# Fitting a minibinder to a bacterial adenylate kinase family enzyme

A tryptophan on one of the target's helices offers a binder a broad, flat ring to lean on. Beside it lie a methionine and a leucine, while nearby loops supply another tryptophan, prolines and charged side chains. The target is a bacterial enzyme of the adenylate kinase family, and a 79-residue minibinder meets this site mainly with its third helix.

The target's sequence: MRKIIVFGNSGSGKSTLAKELRDEGLAHLDLDILAWLPSDPPKRQPIEQAHEQIQTFISKSNEWVVEGCYADLLELVKPFANEAIFMNLSTQLCQENARNRPWEPHKYESKEAQDDNLPMLLDWIAGYMERDDSLSYSAHSNLFQDFLGKKTEITSNKERHNKPLKSDAEKRAF

The starting binder: MRKFTEKQKEYARKYAKKYFKQLKAALKNGKIFSEEEKEFYRLVFEEAKKDLKAQGYSAEEIFFQLQPFFIELKKIERQ

Structure prediction before any mutation:
Amino acid sequence: MRKIIVFGNSGSGKSTLAKELRDEGLAHLDLDILAWLPSDPPKRQPIEQAHEQIQTFISKSNEWVVEGCYADLLELVKPFANEAIFMNLSTQLCQENARNRPWEPHKYESKEAQDDNLPMLLDWIAGYMERDDSLSYSAHSNLFQDFLGKKTEITSNKERHNKPLKSDAEKRAF
Amino acid sequence: MRKFTEKQKEYARKYAKKYFKQLKAALKNGKIFSEEEKEFYRLVFEEAKKDLKAQGYSAEEIFFQLQPFFIELKKIERQ
């Protein structure tokens, strides 16, 4: 029974890894859908409400992956997880990944609008090591250090691609 | 670099949302901004950030709330 938390900076490949696990049959929860109220201005959802939604998700499946950058929400999932994956790519690699993302028409009205936001996103990614908020390196490092189950730290795009969730022999058996 | 008085900083914080709306409307109407005007809107952005932090907003809340303002700032920087 695999119960996995995946976390790291923006641009670290969290969503890509989580979707690969979903393709292998794990239920997938993206914490972005729980983090925010539908409000203007944007505000974080109270932790108690996010906790209830997390419990509902966990109760529906025996095998799952929960991914996100919100350490406060990840702490609510951690007692039920048996595997933790820290996508600990350098901020430079995360920035490179963000520069290469395709246009996202559901978030931005145009490619120009997305490109206009890129400097702010890159600055946000670069601050990962210096900030002390719930989305920072220190928060993710503490979460990872305190985790008692199976731990995996990924530090490069090559390492992520070369660390199969199943052995290569198992994948090639047929 | 222009120095701003504490009173100007206070007004920038108090009226930041109004200044953002004015910036957006002026850009839509094709206004070309002077370097002094560009410096003022940079001040408004930084003071808005400080104000949100003082109100207790989290770093990620501040990031998303100011994103539309930052996009308009990039447009005047390109002029």
């Amino acid at each position: 029974m695999r119960k996995i938390i995946v976390f790291g900076n923006s641009g670290s490949g969290k969503s890509t890894l989580a979707k690969e696990l979903r393709d292998e049959g794990l239920a997938h929860l993206d914490l972005d859908i729980l983090a925010w109220l539908p409000s203007d201005p944007p505000k974080r959802q109270p932790i108690e409400q996010a906790h209830e939604q997390i419990q509902t998700f966990i109760s529906k499946s025996n095998e799952w992956v929960v991914e996100g950058c919100y350490a406060d929400l990840l702490e609510l999932v951690k007692p039920f997880a048996n595997e933790a994956i820290f996508m600990n790519l350098s901020t430079q690699l995360c920035q490179e990944n963000a520069r290469n993302r395709p246009w996202e028409p559901h978030k931005y009205e145009s490619k120009e609008a997305q490109d206009d936001n890129l400097p702010m996103l890159l600055d946000w990614i670069a601050g990962y090591m210096e900030r002390d908020d719930s989305l920072s390196y220190s928060a993710h490092s503490n979460l990872f250090q305190d985790f008692l189950g199976k731990k995996t730290e990924i530090t490069s795009n090559k390492e992520r691609h070369n660390k199969p969730l199943k052995s290569d022999a198992e994948k090639r058996a047929f | 670099m222009r120095k701003f008085t504490e009173k100007q900083k206070e007004y920038a914080r108090k009226y930041a949302k109004k200044y953002f709306k004015q910036l957006k409307a002026a850009l839509k109407n094709g206004k070309i901004f002077s370097e002094e005007e560009k410096e003022f809107y940079r001040l408004v952005f930084e003071e808005a950030k400080k104000d949100l932090k003082a109100q207790g907003y989290s770093a990620e809340e501040i990031f998303f709330q100011l994103q539309p303002f930052f996009i308009e700032l990039k447009k005047i920087e390109r002029q």

Every binding outcome here is computed from predicted structures, with nothing measured. Each step changes the baseline, meaning the best binder so far.

## Around the target's tryptophans

What does changing phenylalanine 63 to isoleucine and glutamine 67 to tyrosine do to binding? On the binder's third helix, Phe63 nestles against the target's Met120, Leu121 and Trp124, while Gln67 touches Met120 and hydrogen-bonds to Asn117. The pair severely impairs predicted binding. No reliable complex emerges, and neither change can be blamed alone.

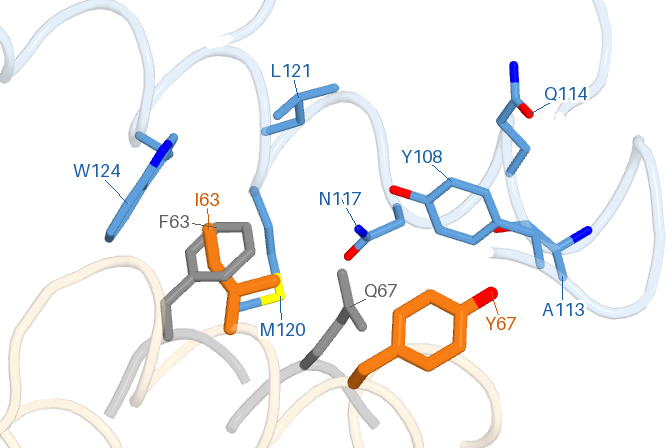
Phenylalanine 63 to isoleucine and glutamine 67 to tyrosine, with old side chains gray, new ones orange and target residues, including Asn117, Met120 and Trp124, blue. Throughout, dashed lines are the polar contacts of just the one model drawn; the text follows the consensus of the predictions, so the two can differ.

Is the binder better or worse after changing glutamate 60 to aspartate and phenylalanine 63 to alanine? Glu60, a turn before Phe63 and its hydrophobic contacts, lies against the target's Trp36, Trp124 and Leu135 and forms a salt bridge with Arg44. Predicted binding is far worse, with no trustworthy pose. Both side chains shrink, so they may fall short of their partners.

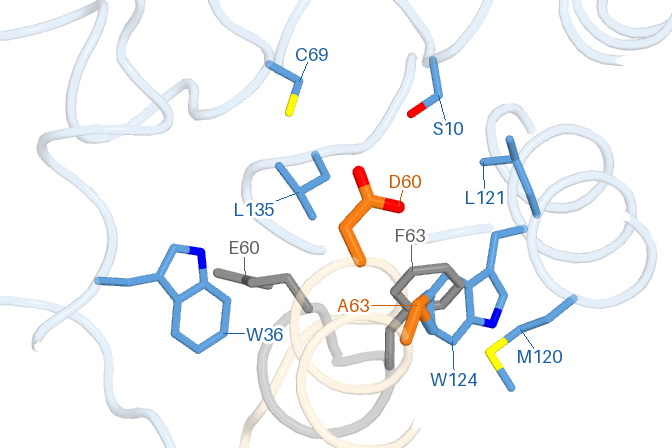
Glutamate 60 to aspartate and phenylalanine 63 to alanine, near the target's Trp36, Met120, Trp124 and Leu135.

Is binding enhanced by changing just glutamate 60 to alanine, removing the charge that pairs with the target's Arg44? No, it is predicted to be greatly diminished. Ala60 still touches Trp36, Trp124 and Leu135 but loses Arg44. Elsewhere, the binder drops contacts with the target's Pro42, Lys43 and Asp133 and gains one with Ala113. The salt bridge probably helps seat this end of the helix.

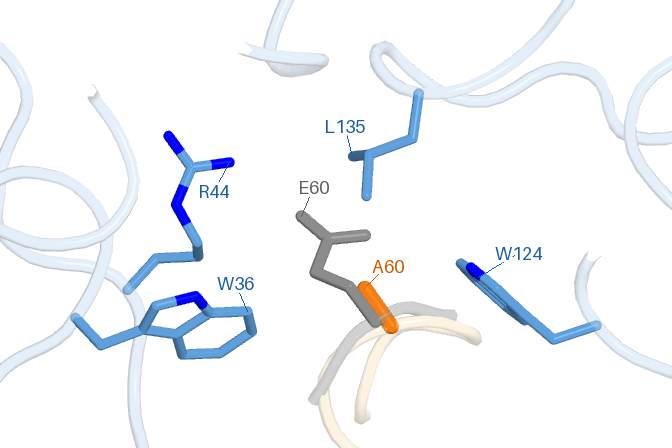
Glutamate 60 to alanine, among the target's Trp36, Arg44, Trp124 and Leu135.

Would it hurt to change alanine 59 to valine and phenylalanine 64 to lysine? Ala59 meets the target's Trp124 and Asp133, and Phe64 rests on its Trp36 and Pro42. Yes, this step is predicted to hurt. Lys64 keeps the same neighbors, but Val59 loses Asp133, and the binder's Glu60 loses Trp124. Lysine may be a poor substitute for a ring on this nonpolar surface, or the branched valine may nudge the helix.

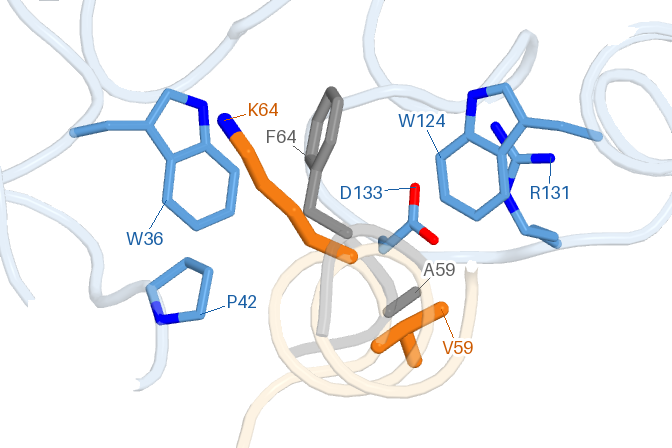
Alanine 59 to valine and phenylalanine 64 to lysine, with the target's Trp36, Pro42, Trp124 and Asp133.

## The target's loop around Arg44

What affinity shift is expected from changing glutamate 61 to tyrosine and phenylalanine 64 to tryptophan? Both touch the target's Trp36, and Glu61 also lies along Lys43 and Arg44, hydrogen-bonding to the latter's backbone. The prediction is a large decrease, without a dependable complex. The bulkier side chains may crowd the loop.

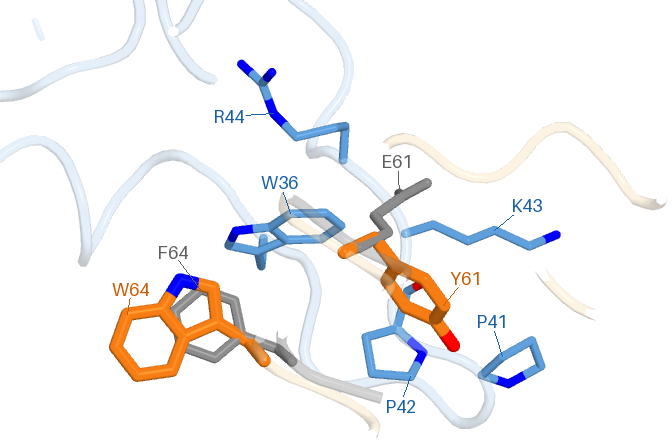
Glutamate 61 to tyrosine and phenylalanine 64 to tryptophan, beside the target's Trp36 and Pro41 through Arg44.

What happens when that hydrogen-bonding residue changes alone, from glutamate 61 to proline? Modelled binding is badly impaired, and the binder finds no clear placement. Proline cannot reproduce glutamate's hydrogen bond, and it may also strain the helix.

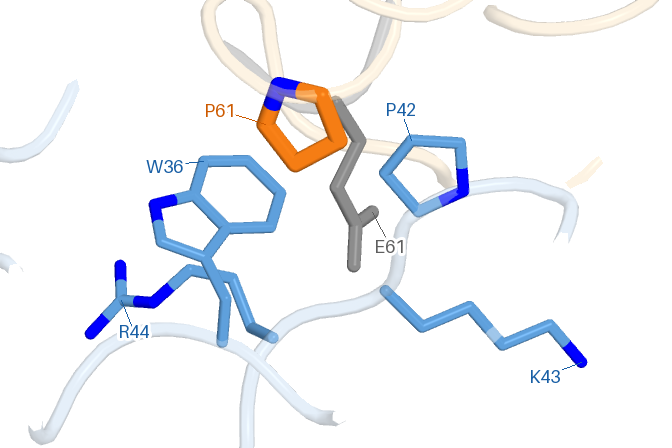
Glutamate 61 to proline, laid onto the earlier design's pose beside the target's Trp36, Pro42, Lys43 and Arg44.

Does changing glutamate 61 to lysine, against the same loop, make a better or worse binder? Far worse: predicted binding drops, again with no credible pose. Lysine suits helices, but it brings a positive charge toward the target's Lys43 and Arg44. Like proline, it lacks the carboxylate, whose loss is the likeliest shared cause.

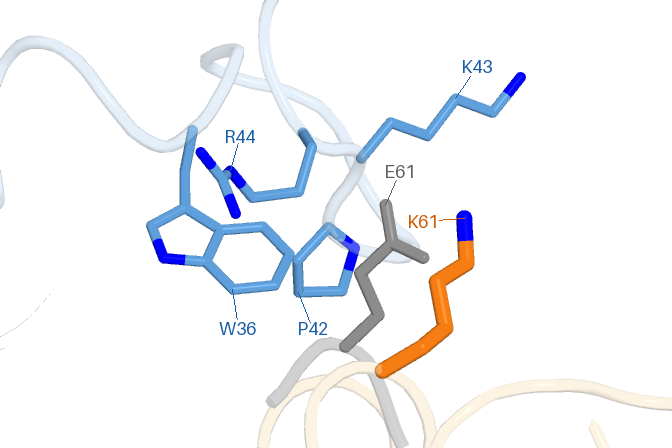
Glutamate 61 to lysine, near the target's Trp36, Lys43 and Arg44.

## The target's helix around Met120

Is binding enhanced by changing glutamine 67 to asparagine and phenylalanine 70 to methionine? Gln67 hydrogen-bonds to the target's Asn117, and Phe70, a turn farther along, covers its Pro119 and Met120. No, computed binding is sharply diminished and the pose becomes uncertain. Asparagine's shorter reach or the loss of the flat ring could each be responsible.

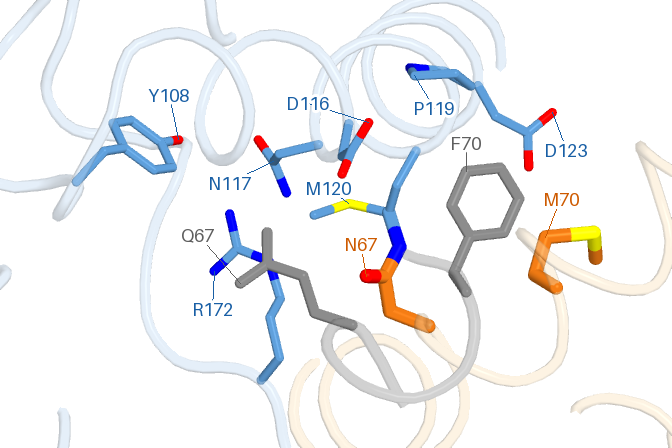
Glutamine 67 to asparagine and phenylalanine 70 to methionine, near the target's Asn117, Pro119 and Met120.

Would changing phenylalanine 63 to methionine hurt the hold on the target's Met120, Leu121 and Trp124? Yes, it is predicted to hurt a great deal, leaving no reliable complex. Methionine is hydrophobic too, so this single change suggests that the patch needs the breadth and rigidity of a ring.

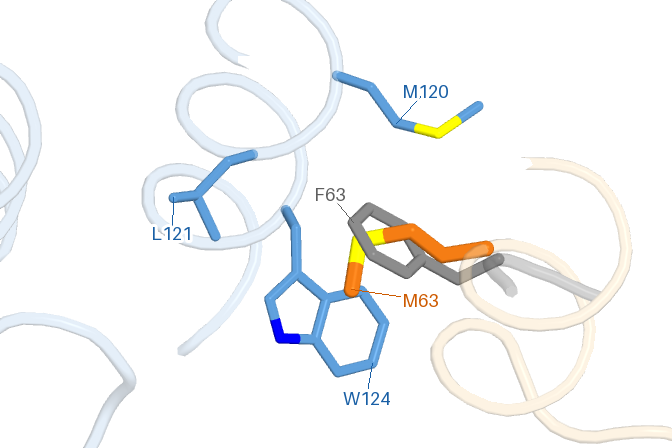
Phenylalanine 63 to methionine, with the target's Met120, Leu121 and Trp124.

How should affinity respond to changing tyrosine 57 to phenylalanine and phenylalanine 63 to glutamine? Tyr57, in the loop before the binder's third helix, touches the target's Lys43, while Phe63 occupies the hydrophobic patch. A steep decrease is expected, and no convincing pose appears. Putting a polar amide on that patch seems the likelier problem, though the lost hydroxyl is not tested separately.

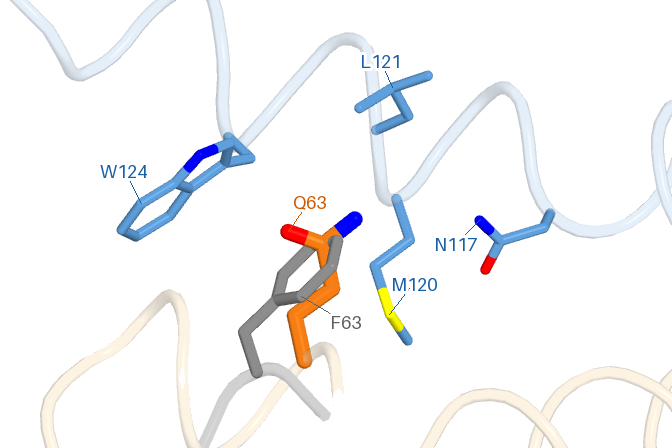
Phenylalanine 63 to glutamine, near the target's Asn117, Met120, Leu121 and Trp124.

What does changing phenylalanine 45 to methionine and phenylalanine 63 to tryptophan do? Phe45, on the binder's second helix, only grazes the target's Met120, which Phe63 presses against. The step impairs predicted binding. Trp63 keeps the contacts with Met120, Leu121 and Trp124 and adds a hydrogen bond to Met120's backbone. However, Met45 makes no lasting contact, and the binder's Ile71 loses the target's Asn117. An aromatic ring may preserve the pose, with the cost coming from its extra bulk or from Met45.

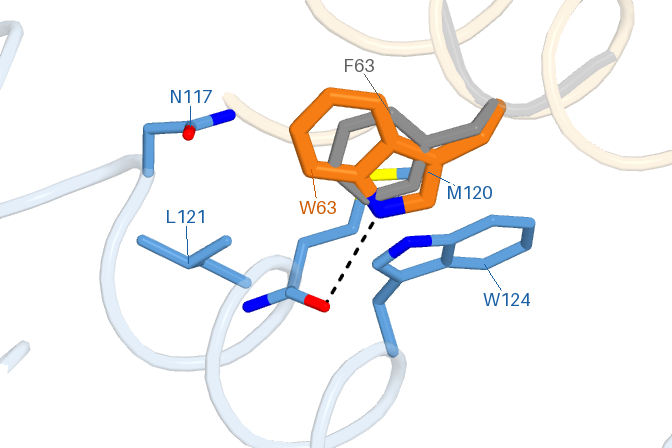
Phenylalanine 63 to tryptophan, with the target's Asn117, Met120, Leu121 and Trp124.

Is the binder better or worse for changing alanine 59 to leucine and phenylalanine 70 to glutamine? Ala59 sits by the target's Trp124 and Asp133, and Phe70 over its Pro119 and Met120. It is predicted to be much worse, with no dependable placement. Leucine may be too large for its spot, and glutamine too polar for the surface it faces.

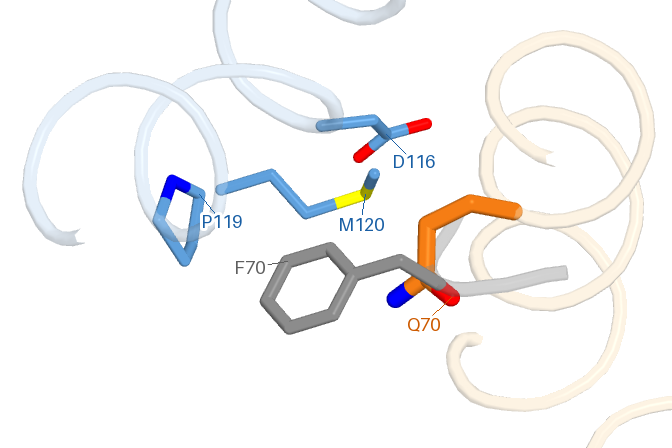
Phenylalanine 70 to glutamine, beside the target's Asp116, Pro119 and Met120.

## The target's Asp116 and Pro119

Is binding enhanced by changing lysine 74 to arginine? Lys74, late in the binder's third helix, only brushes the target's Asp116 and Pro119. Yes, predicted binding is enhanced, and Arg74 joins the baseline. It settles against both residues, and the binder's Glu60 no longer sits close to the target's like-charged Asp133. Arginine's broad, positive tip probably suits this acidic edge, although no salt bridge appears.

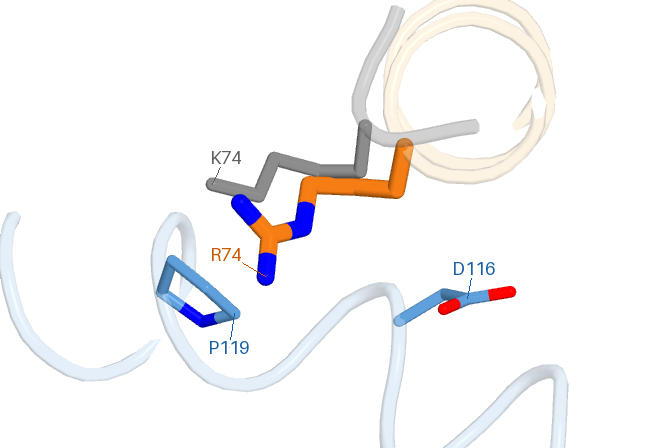
Lysine 74 to arginine, with the target's Asp116 and Pro119.

Would changing phenylalanine 70 to leucine hurt this new baseline? Here the ring touches the target's Asn117 as well as Pro119 and Met120. Yes, the predicted harm is large, and no clear pose survives. A smaller, branched side chain apparently cannot cover this surface as the flat ring does.

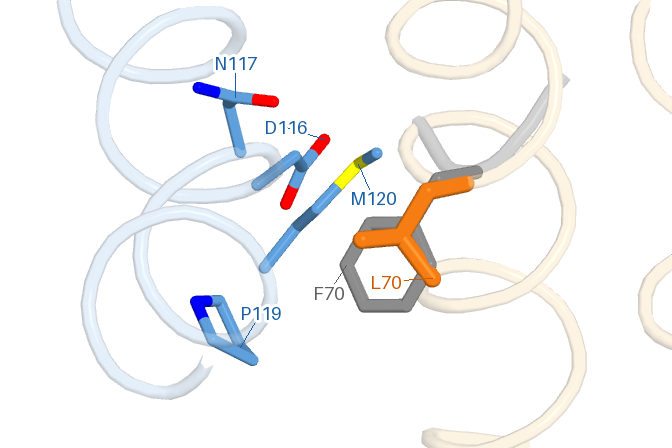
Phenylalanine 70 to leucine, near the target's Asp116, Asn117, Pro119 and Met120.

## Along the binder's third helix

What is the expected effect on affinity of changing arginine 42 to tyrosine and alanine 59 to proline? The binder's Arg42, on its second helix, has no consistent target contact, and Ala59 touches the target's Trp124 and Asp133. An increase is predicted, and both changes join Arg74 in the baseline. Pro59 keeps alanine's partners, Tyr42 finds no regular partner, and the binder's Glu60 is again near Asp133, so the contacts do not explain the gain. Proline may steady the start of the helix, but neither change is isolated.

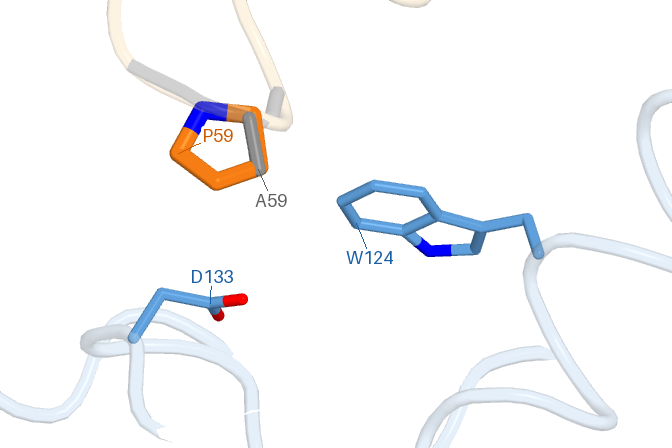
Alanine 59 to proline, beside the target's Trp124 and Asp133.

What comes of changing phenylalanine 63 to tyrosine and phenylalanine 70 to isoleucine? These rings flank the target's Met120, one toward Trp124 and the other toward Pro119. Modelled binding is heavily impaired, with no trustworthy complex. Losing the ring at position 70 could be enough, as the leucine step suggests, so tyrosine's own effect remains unknown.

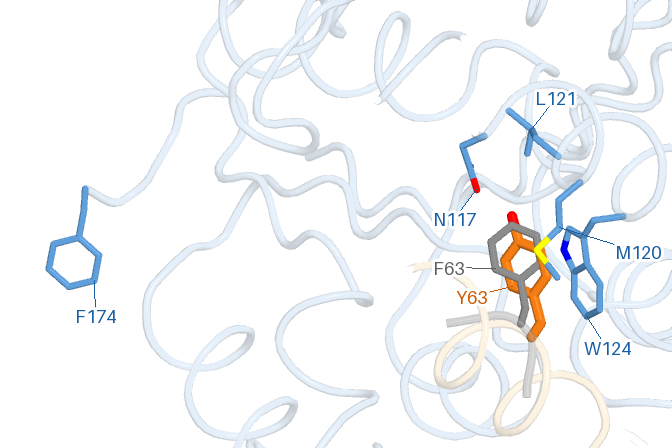
Phenylalanine 63 to tyrosine, near the target's Met120, Leu121 and Trp124.

Does the binder fare better or worse on changing glutamate 61 to phenylalanine and phenylalanine 70 to valine? Glu61 holds the backbone of the target's Arg44, and Phe70 covers its Asn117, Pro119 and Met120. Much worse: predicted binding drops and the pose is unreliable. The step removes both a carboxylate and a ring that single changes suggest are important.

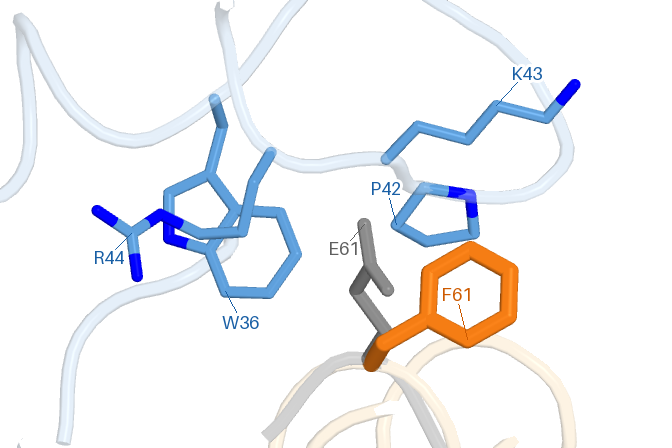
Glutamate 61 to phenylalanine, laid onto the earlier design's pose near the target's Trp36, Pro42, Lys43 and Arg44.

Is binding enhanced by changing glutamate 60 to isoleucine? Glu60 pairs with the target's Arg44, but it also lies among hydrophobic residues and near the negative Asp133. No, predicted binding is diminished. Ile60 retains Trp36, Trp124 and Leu135 and loses Arg44, as alanine does. The salt bridge seems worth more than relief from the nearby like charge.

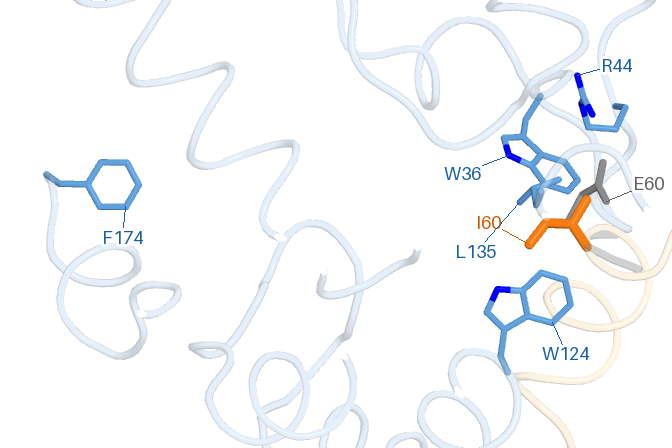
Glutamate 60 to isoleucine, among the target's Trp36, Arg44, Trp124 and Leu135.

## The whole interface

The best design carries three changes: arginine 42 to tyrosine, alanine 59 to proline and lysine 74 to arginine. It is predicted to bind far better than the starting binder, with a confidently modelled interface.

Its sequence: MRKFTEKQKEYARKYAKKYFKQLKAALKNGKIFSEEEKEFYYLVFEEAKKDLKAQGYSPEEIFFQLQPFFIELRKIERQ

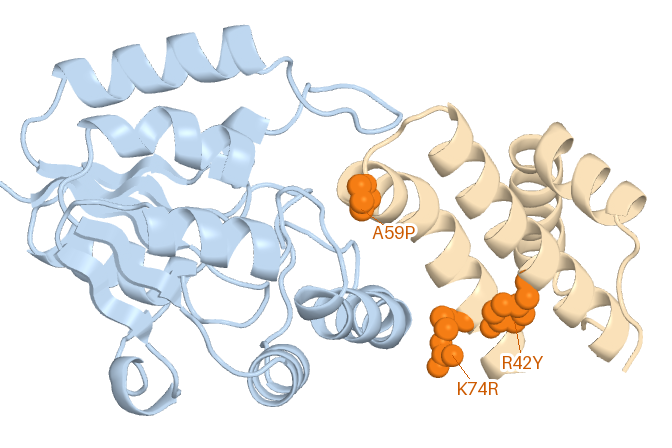
The final complex, with the target pale blue, the binder pale orange and side chains that differ from the start as orange spheres.

The predictions favor a binder helix with acidic residues near its start, aromatic rings in the middle and positive charges toward its end. Glutamate is preferred at position 60 for a salt bridge with the target's Arg44, and at 61 for a hydrogen bond to that residue's backbone. Phenylalanine is preferred at 63 and 70, on either side of the target's Met120, and arginine beats lysine at 74, beside its Asp116. Single changes support each of these choices.

The case for the binder's Phe64 and Gln67 is softer, since they change only alongside other residues, and Tyr42 and Pro59 are favored only as a pair. Its Gln65 hydrogen-bonds to the backbone of the target's Pro42, Ile71 rests on the target's helix, and Arg78 forms salt bridges with Glu112 and Asp116, but these positions go untested.

The predictions argue against giving up either glutamate, and against trading the rings at 63 and 70 for smaller, more flexible or polar side chains. Even hydrophobic substitutes, such as methionine at 63 or leucine at 70, are expected to cost a great deal of binding.